# A helical minibinder against ribosomal protein uL18

The starting design is a 63-residue minibinder that lays two helices against large ribosomal subunit protein uL18 from a Marinimicrobia bacterium. All structures and outcomes described here are computed predictions rather than measurements.

Target sequence: MSVITKRNQWKNKQSRIAYKINKKLKCPKIIVFRSNKNISVQLIDNVTNSTICSSSSLDKSIAKEIAKSKNKIDKSNIVANDLSKKLKTKKIDQVVFDRSGYRFHGRVKAIADTLRDNGIKI

Starting binder: SNHEDDIIFAIPKIGRYAAKVIREKIAEAKAKGKSKEELLREIRIVIRNTMRIMMEIIEEILN

Predicted starting complex, target first:
């Protein structure tokens, strides 16, 4: 039995660890900004901290939908739907929320649920 | 199992993406005439985030 076979198994294990870490490095993170009247979300490159894309209840492109919104949860759904369209255009199918301890209640839960409904893995 | 050897031998492969990003930052700084201080600040961010995520996965593996 060849030494090459054992070396390939060992290289594959090391490559899997590196793959897992590099995949997470490439996975962008969502940051949610909440105020009494408005909500904004940014998708941030996890390595450079650069903004990849964003959406906000203050954006003109969704102003008509926001004006018809009934409450803060409805605004959150509208913003998350807008973000999901931008994610699909950029071919991003997975995101993570920042590790600052978001509680998945209210507006943050609405954003996460809406992204999942649009096929984005969280 | 010997998680230490697996982690140690994975480190060079982990840095490949970070090295690519740093090369891009250096090229951008030269093209735009960025200061040395601004470039170092950007590189520090890349290294910090890479190390943070690496440590998160290492902690997961050791548990």
């Amino acid at each position: 039995m060849s030494v090459i076979t054992k070396r390939n198994q060992w290289k594959n294990k090391q490559s899997r660890i590196a793959y897992k870490i590099n995949k997470k490095l490439k996975c962008p993170k969502i940051i949610v900004f909440r105020s009494n009247k408005n909500i904004s979300v940014q998708l941030i490159d996890n390595v450079t901290n650069s903004t990849i894309c964003s959406s906000s209840s203050l954006d003109k492109s969704i102003a008509k939908e926001i004006a018809k919104s009934k409450n803060k949860i409805d605004k959150s759904n509208i913003v998350a739907n807008d973000l999901s369209k931008k994610l699909k255009t950029k071919k991003i199918d997975q995101v993570v929320f920042d590790r600052s301890g978001y509680r998945f209640h209210g507006r943050v839960k609405a954003i996460a649920d809406t992204l999942r409904d649009n096929g984005i893995k969280i | 199992s010997n998680h230490e050897d697996d982690i140690i031998f994975a480190i060079p492969k982990i840095g490949r993406y970070a090295a690519k990003v740093i090369r891009e930052k250096i090229a951008e700084a030269k093209a735009k005439g960025k200061s040395k201080e601004e470039l170092l600040r950007e590189i520090r961010i890349v290294i910090r985030n890479t190390m943070r995520i690496m440590m998160e996965i290492i902690e997961e593996i050791l548990n």

The binder's first helix follows a helical stretch of the target from Trp10 to Lys26. Its second helix meets the target loop from Asn46 to Asn49, covers target Ile17, Ile21 and Leu25, and forms salt bridges with target Lys20, Lys24 and Arg99. Each variant is made from and compared with the baseline, the best design so far. Mutations always refer to the binder.

## Threonine in place of Ile45

Ile45, in the second helix, rests against target Thr48 and Asn49. Following its mutation to threonine, the predicted complex is far more stable, and the variant becomes the baseline. Threonine keeps both contacts, while binder Phe9 shifts from target Trp10 toward Ile17 and Ala18. A smaller, polar side chain probably suits this polar loop better.

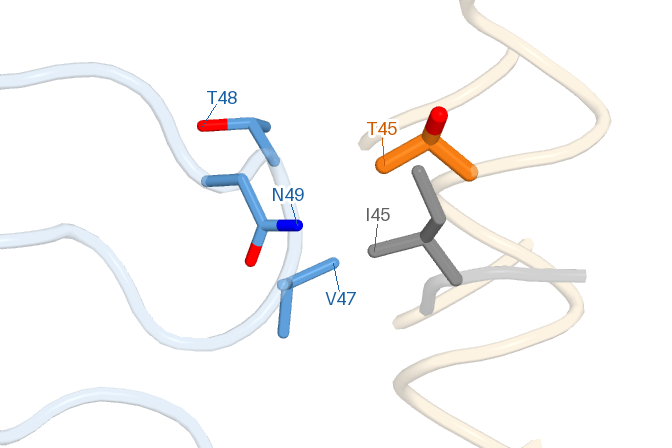
Threonine (orange) in place of Ile45 (gray), beside target Val47, Thr48 and Asn49 (blue). In every panel, a dashed line is a polar contact in that particular model; a bond that most other predictions lack is treated as absent in the text.

## Leucine in place of Ile53

Ile53 touches target Lys24 and Leu25. Predicted binding after the change to leucine is about the same, so the baseline stands. Leucine retains target Leu25 and trades Lys24 for Asn46, suggesting that either aliphatic shape can cover this patch.

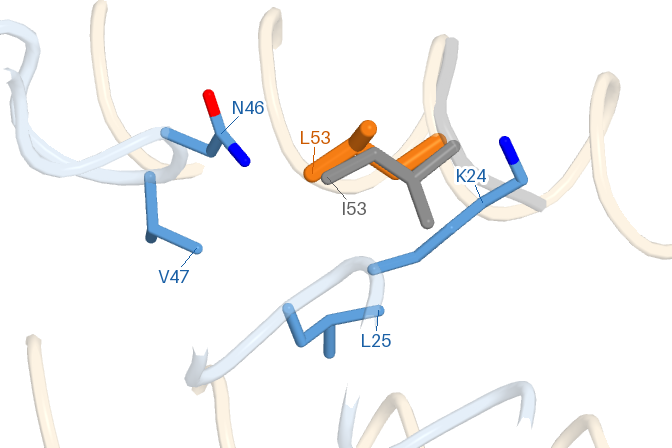
Leucine in place of Ile53, near target Lys24, Leu25 and Asn46.

## Arginine in place of Lys13, glutamate in place of Ile57, valine in place of Glu60

Binder Lys13 and Ile57 both contact target Ile21. Ile57 also meets target Lys24, and Glu60 pairs with target Lys20 and Lys24. This variant is predicted to be a weaker binder than the baseline and is dropped. Arg13 hydrogen-bonds to target Ser15 and Glu57 pairs with Lys24, but Val60 has no lasting contact. The lost salt bridges, or a charge beside nonpolar Ile21, may contribute.

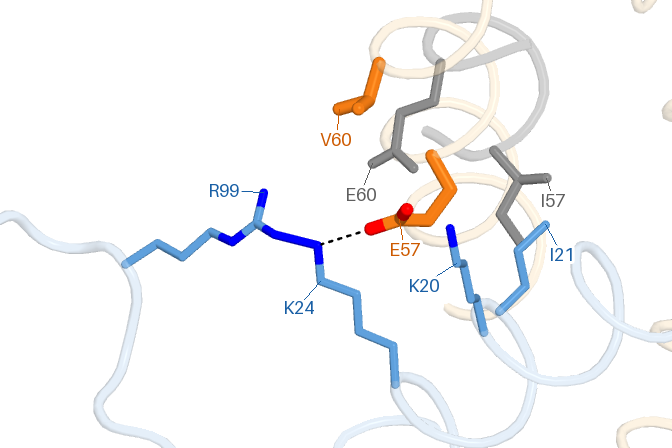
Glutamate and valine in place of Ile57 and Glu60, with target Lys20, Ile21, Lys24 and Arg99.

## Serine in place of Ile14, lysine in place of Val46, glutamine in place of Arg52

Ile14 lies against target Leu25 and Val46 against target Val47, while Arg52 grazes target Asn46. Following these mutations, the modelled complex is far less stable, and none is kept. The binder cannot be placed reliably. Losing two hydrophobic contacts is a plausible cause, although the three effects cannot be separated.

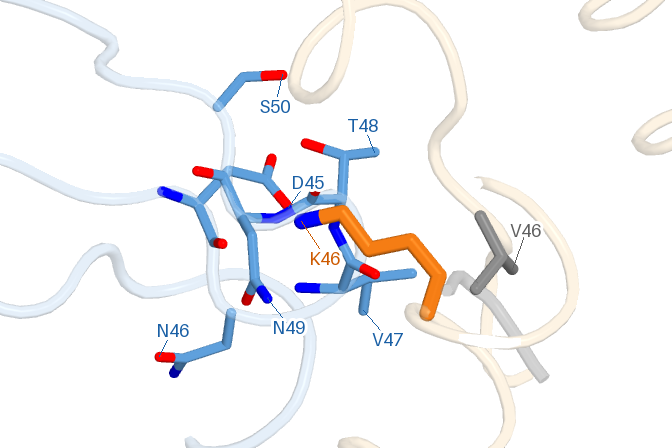
Lysine in place of Val46, overlaid on the baseline pose beside target Asp45 to Ser50.

## Tyrosine in place of Asp6, leucine in place of Lys13, aspartate in place of Ile53

Asp6 forms a salt bridge with target Lys13 and touches Ile17. The binder's own Lys13 meets target Ile21, and Ile53 covers target Lys24 and Leu25. Computed binding after these mutations is far weaker, and the variant is discarded. No dependable pose emerges; the missing salt bridge and a carboxylate facing Leu25 are both possible liabilities.

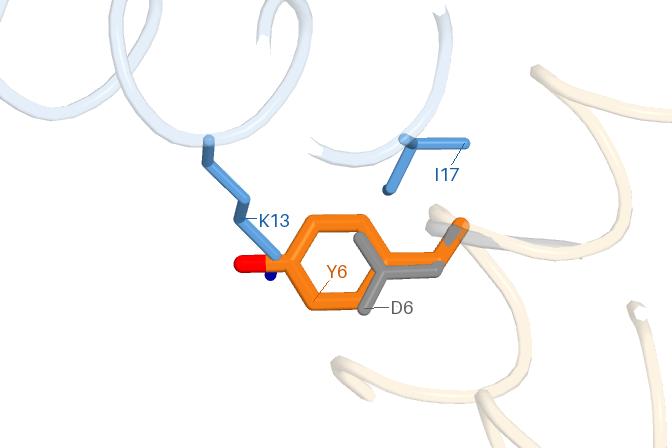
Tyrosine in place of Asp6, overlaid on the baseline pose near target Lys13 and Ile17.

## Leucine in place of Asn49

Binder Asn49 hydrogen-bonds to the backbone of target Asn46 and Val47, and to the target's own Asn49. The leucine variant is predicted to be a far weaker binder than the baseline and is set aside. Its placement is uncertain. Leucine cannot make those bonds, and its branched tip may fit the loop too poorly to compensate.

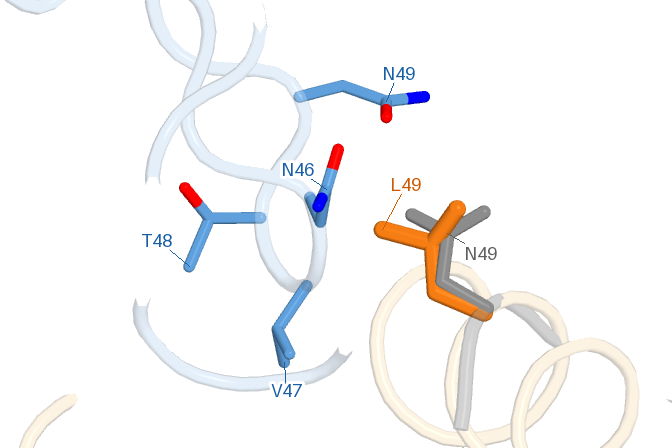
Leucine in place of binder Asn49, overlaid on the baseline pose beside target Asn46 to Asn49.

## Methionine in place of Asn49

The same loop-binding asparagine now becomes methionine. Following this mutation, the predicted complex is about equally stable, and asparagine stays. Methionine lies along target Asn46, Val47 and Asn49, although binder Thr45 loses its loop contacts. A flexible, unbranched chain may recover through packing what it forfeits in hydrogen bonds.

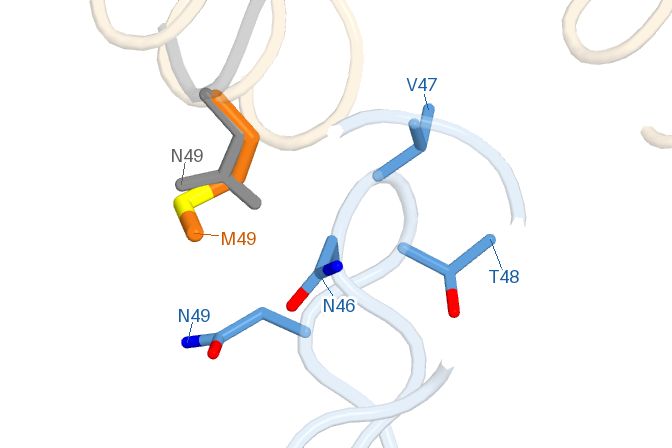
Methionine in place of binder Asn49, beside target Asn46 to Asn49.

## Glutamate in place of Asp6, tyrosine in place of Phe9, tryptophan in place of Ile53

Asp6 contacts target Lys13 and Ile17, Phe9 target Gln14, Ile17 and Ala18, and Ile53 target Lys24 and Leu25. Modelled binding after these mutations is far weaker, so the baseline holds. Glu6 now pairs with target Lys20, Tyr9 hydrogen-bonds to target Asn22, and Trp53 reaches the loop, while contacts with target Lys26 and Thr48 are lost. The added bulk may push the helices out of register.

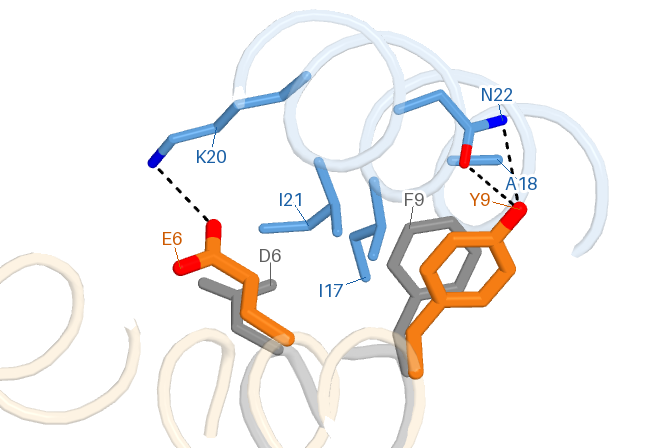
Tyrosine and glutamate in place of Phe9 and Asp6, near target Ile17, Lys20 and Asn22, with the baseline superposed on the new pose.

## Leucine in place of Ala10

Ala10, in the first helix, only just reaches target Ile17 and Ile21. The leucine variant is essentially no different from the baseline in predicted binding and is not retained. Leucine engages both isoleucines, but binder Asp6 loses its salt bridge, and binder Phe9 and Ile14 lose packing. Gains and losses may cancel.

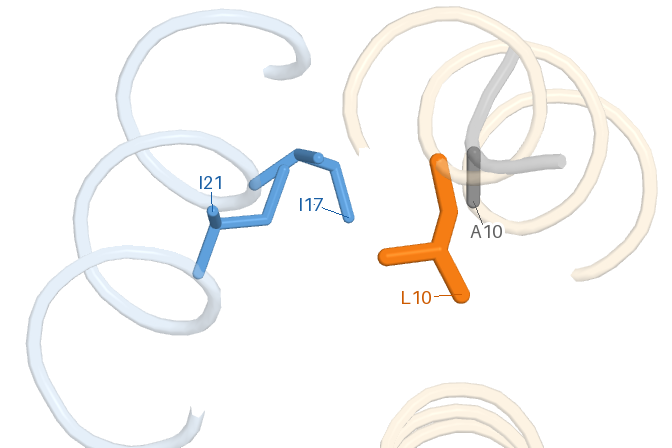
Leucine in place of Ala10, with target Ile17 and Ile21.

## Aspartate in place of His3

His3, near the binder's amino terminus, has no persistent target contact. Following its mutation to aspartate, the computed complex is less stable, and histidine stays. Aspartate also lacks a partner, so local contacts do not explain the result. The effect may be indirect, since binder Asp6 and Phe9 both leave target Ile17.

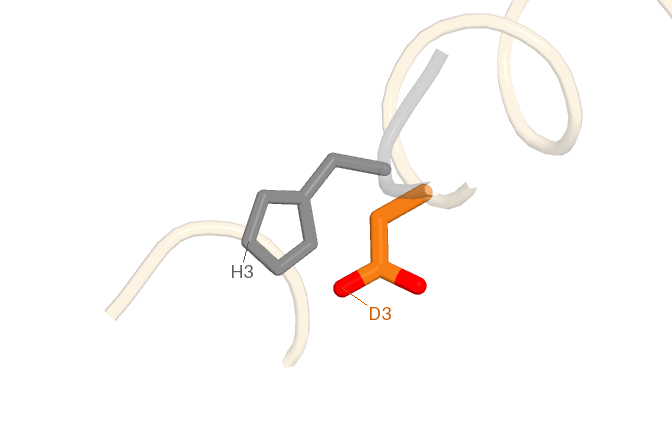
Aspartate in place of His3, with the baseline superposed on the new pose and no target residue close enough to draw.

## Phenylalanine in place of Val46

Val46 sits against target Val47. Predicted binding after the change to phenylalanine is far weaker, and valine is retained. No well-defined pose is found, but the ring is probably too large for the space between the second helix and the target loop.

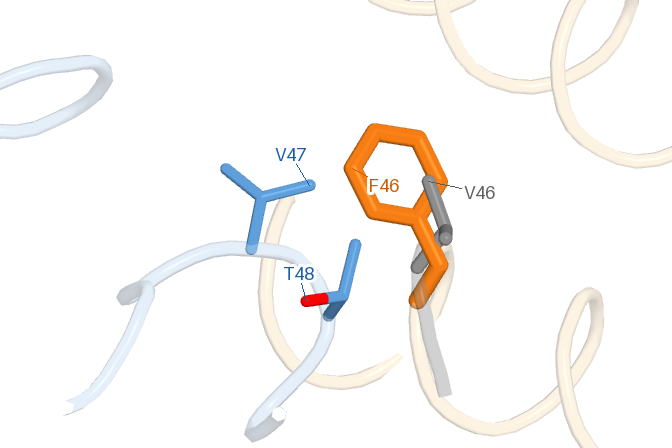
Phenylalanine in place of Val46, overlaid on the baseline pose beside target Val47 and Thr48.

## Tyrosine in place of Lys13

Binder Lys13 leans on target Ile21. The tyrosine variant is predicted to be a stronger binder than the baseline and replaces it. Tyrosine spans target Ala18, Ile21 and Asn22 and hydrogen-bonds to Asn22. It appears well matched to a nonpolar patch with a polar edge, offering a ring for one and a hydroxyl for the other.

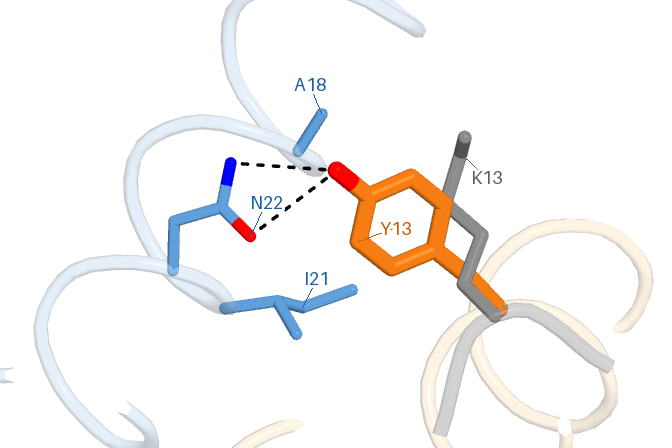
Tyrosine in place of binder Lys13, with target Ala18, Ile21 and Asn22.

## Histidine in place of Tyr17

Tyr17 reaches target Leu25, Lys26 and Val47. Following its mutation to histidine, the modelled complex is about equally stable, leaving the baseline unchanged. The smaller ring touches only Leu25, which suggests that the other two contacts add little.

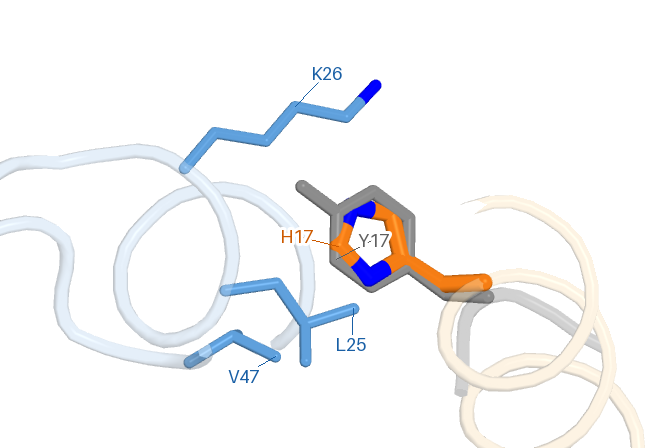
Histidine in place of Tyr17, near target Leu25, Lys26 and Val47.

## Glutamate in place of Asp6, arginine in place of Tyr17, tyrosine in place of Ile57

Here Asp6 touches target Ile17, Tyr17 target Leu25, Lys26 and Val47, and Ile57 target Lys20, Ile21 and Lys24. Computed binding after these mutations is stronger, and all three enter the baseline. Glu6 adds contact with target Lys13, Arg17 keeps target Leu25 and hydrogen-bonds to Asn22, and Tyr57 extends to target Ile17. Broader coverage of the target helix and the new hydrogen bond may both help, but no single mutation can be credited.

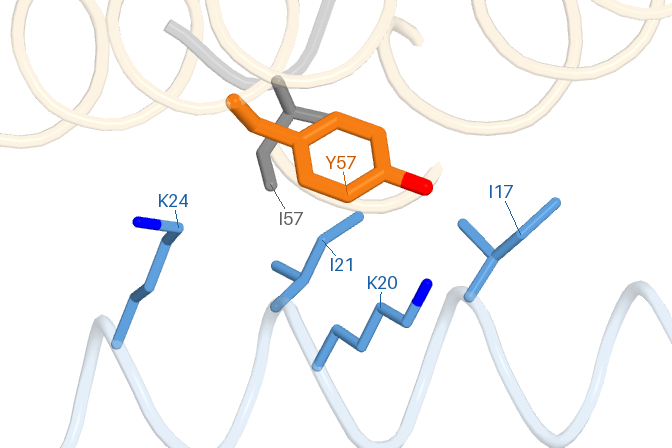
Tyrosine in place of Ile57, with target Ile17, Lys20, Ile21 and Lys24.

## Tyrosine in place of Lys25

Lys25, late in the first helix, meets target Thr48. The tyrosine variant is expected to be a weaker binder than the baseline and is dropped. Tyrosine still touches Thr48, but binder Val21 parts from target Val47, perhaps because the rigid ring holds the helix away from the loop.

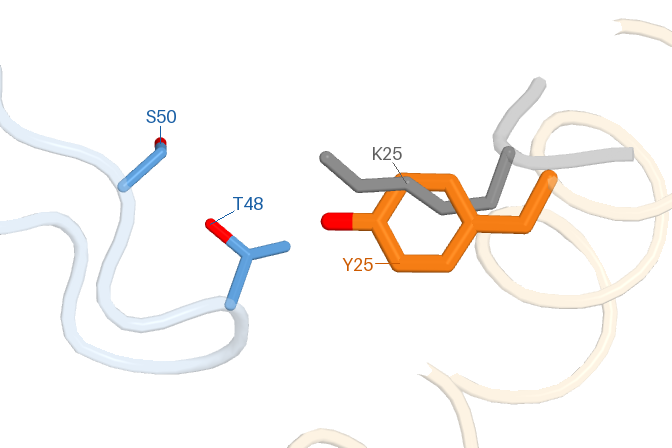
Tyrosine in place of Lys25, beside target Thr48 and Ser50.

## Proline in place of Arg17

Arg17 hydrogen-bonds to target Asn22 and rests on Leu25. Following its mutation to proline, the predicted complex is far less stable, and arginine stays. Proline keeps the Leu25 contact, but neither it nor binder Tyr13 bonds to Asn22. Lacking a backbone amide hydrogen, proline probably distorts the first helix.

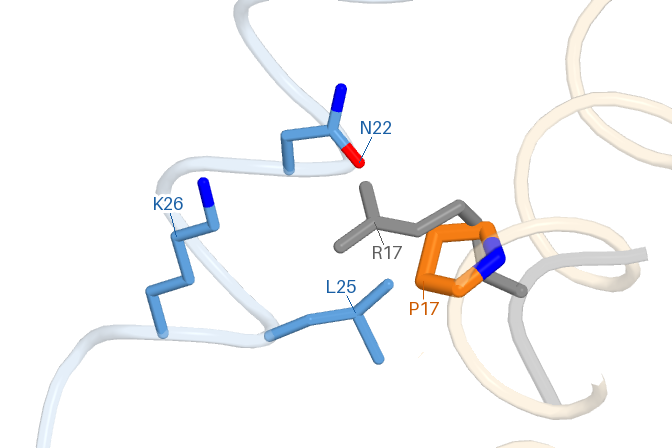
Proline in place of Arg17, near target Asn22, Leu25 and Lys26.

## Phenylalanine in place of Arg52

Arg52 hydrogen-bonds to the side chain and backbone of target Asn46, close to the like charge of target Lys29. Modelled binding after the change to phenylalanine is far weaker, so the baseline stands. The binder shifts, with the ring settling on target Ile31 and Phe33 and several first-helix contacts breaking. Arginine's hydrogen bonds seem to outweigh any repulsion.

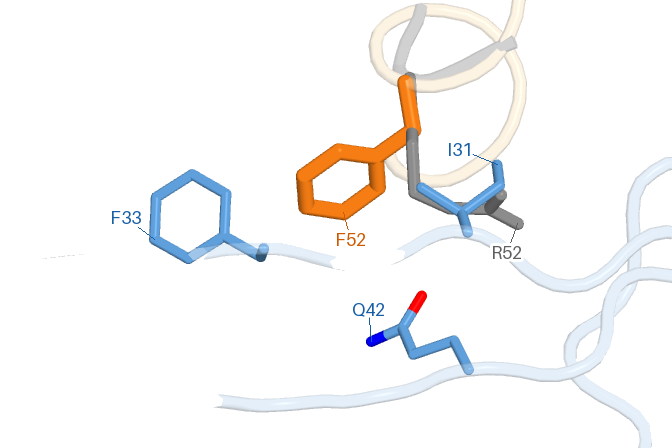
Phenylalanine in place of Arg52, near target Ile31, Phe33 and Gln42, with the baseline superposed on the new pose.

## Arginine in place of Tyr13, glutamine in place of Thr45, isoleucine in place of Tyr57

Tyr13 and Tyr57 together cover the target helix from Ile17 to Lys24, and Thr45 touches target Thr48 and Asn49. This variant is predicted to be a far weaker binder than the baseline and is discarded. Arg13 loses target Ala18 and Asn22, Gln45 loses target Thr48, and Ile57 loses target Ile17 and Lys20. Removing Tyr13, which helps on its own, plausibly accounts for part of the decline.

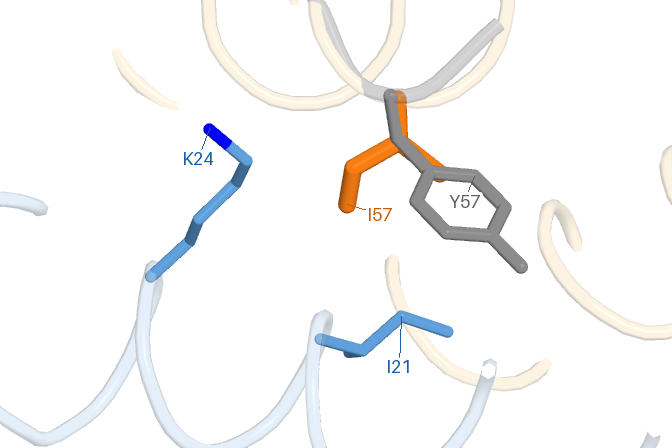
Isoleucine in place of Tyr57, near target Ile21 and Lys24, with the baseline superposed on the new pose.

## Phenylalanine in place of Val21

Val21 contacts target Val47 from the first helix. Following its mutation to phenylalanine, the computed complex is about equally stable, and valine stays. The ring keeps the same partner and finds no other, so its extra bulk seems tolerated but unused.

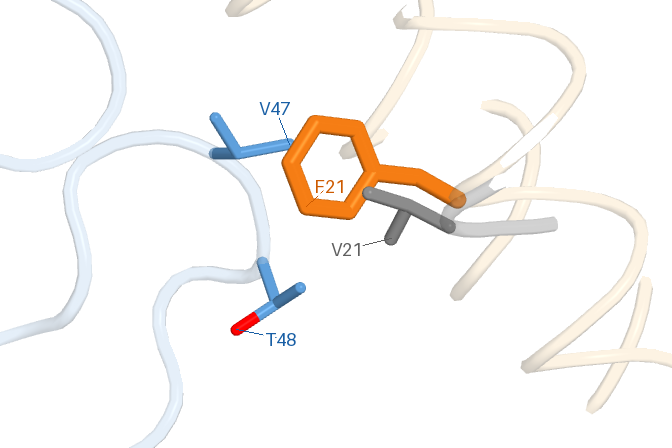
Phenylalanine in place of Val21, beside target Val47 and Thr48.

## The resulting design and the target's preferences

The best design carries threonine in place of Ile45, tyrosine in place of both Lys13 and Ile57, glutamate in place of Asp6 and arginine in place of Tyr17. It is predicted to bind far better than the starting design, with a confidently modelled interface.

Final binder: SNHEDEIIFAIPYIGRRAAKVIREKIAEAKAKGKSKEELLREIRTVIRNTMRIMMEYIEEILN

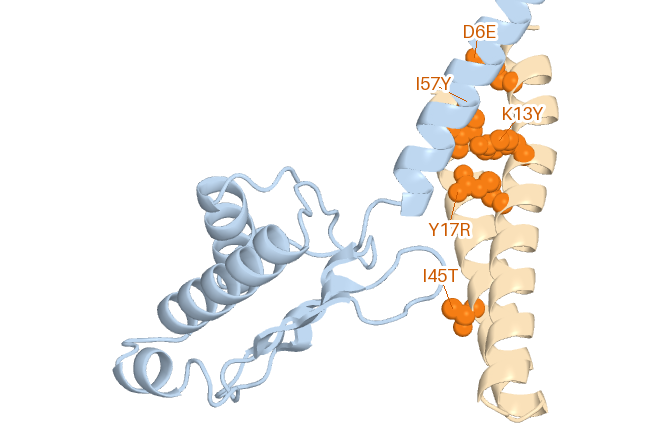
The final complex, with the target pale blue, the binder pale orange and the side chains that differ from the start as orange spheres.

Along the target helix, the predictions favor broad coverage of Ile17, Ala18 and Ile21, with hydrogen bonds to Asn22. Tyrosine at binder position 13 has the most direct support, while Glu6, Arg17 and Tyr57 are supported as a group. Binder Phe9 and an aliphatic residue at position 53 complete the nonpolar surface, and Glu60 complements target Lys24.

At the target loop, the predictions favor a close fit: small, polar threonine at binder position 45, compact valine at 46, asparagine or flexible methionine at 49, and hydrogen-bonding arginine at 52. They disfavor phenylalanine at 46 or 52, leucine at 49, tyrosine at 25, aspartate at 3 and proline at 17. Charges at the hydrophobic contact positions 46, 53 and 57 also look unfavorable, though they appear only alongside other mutations. Extra bulk at 10 or 21 brings no predicted gain, which suggests that a larger side chain helps only when it finds new partners at little cost to existing contacts.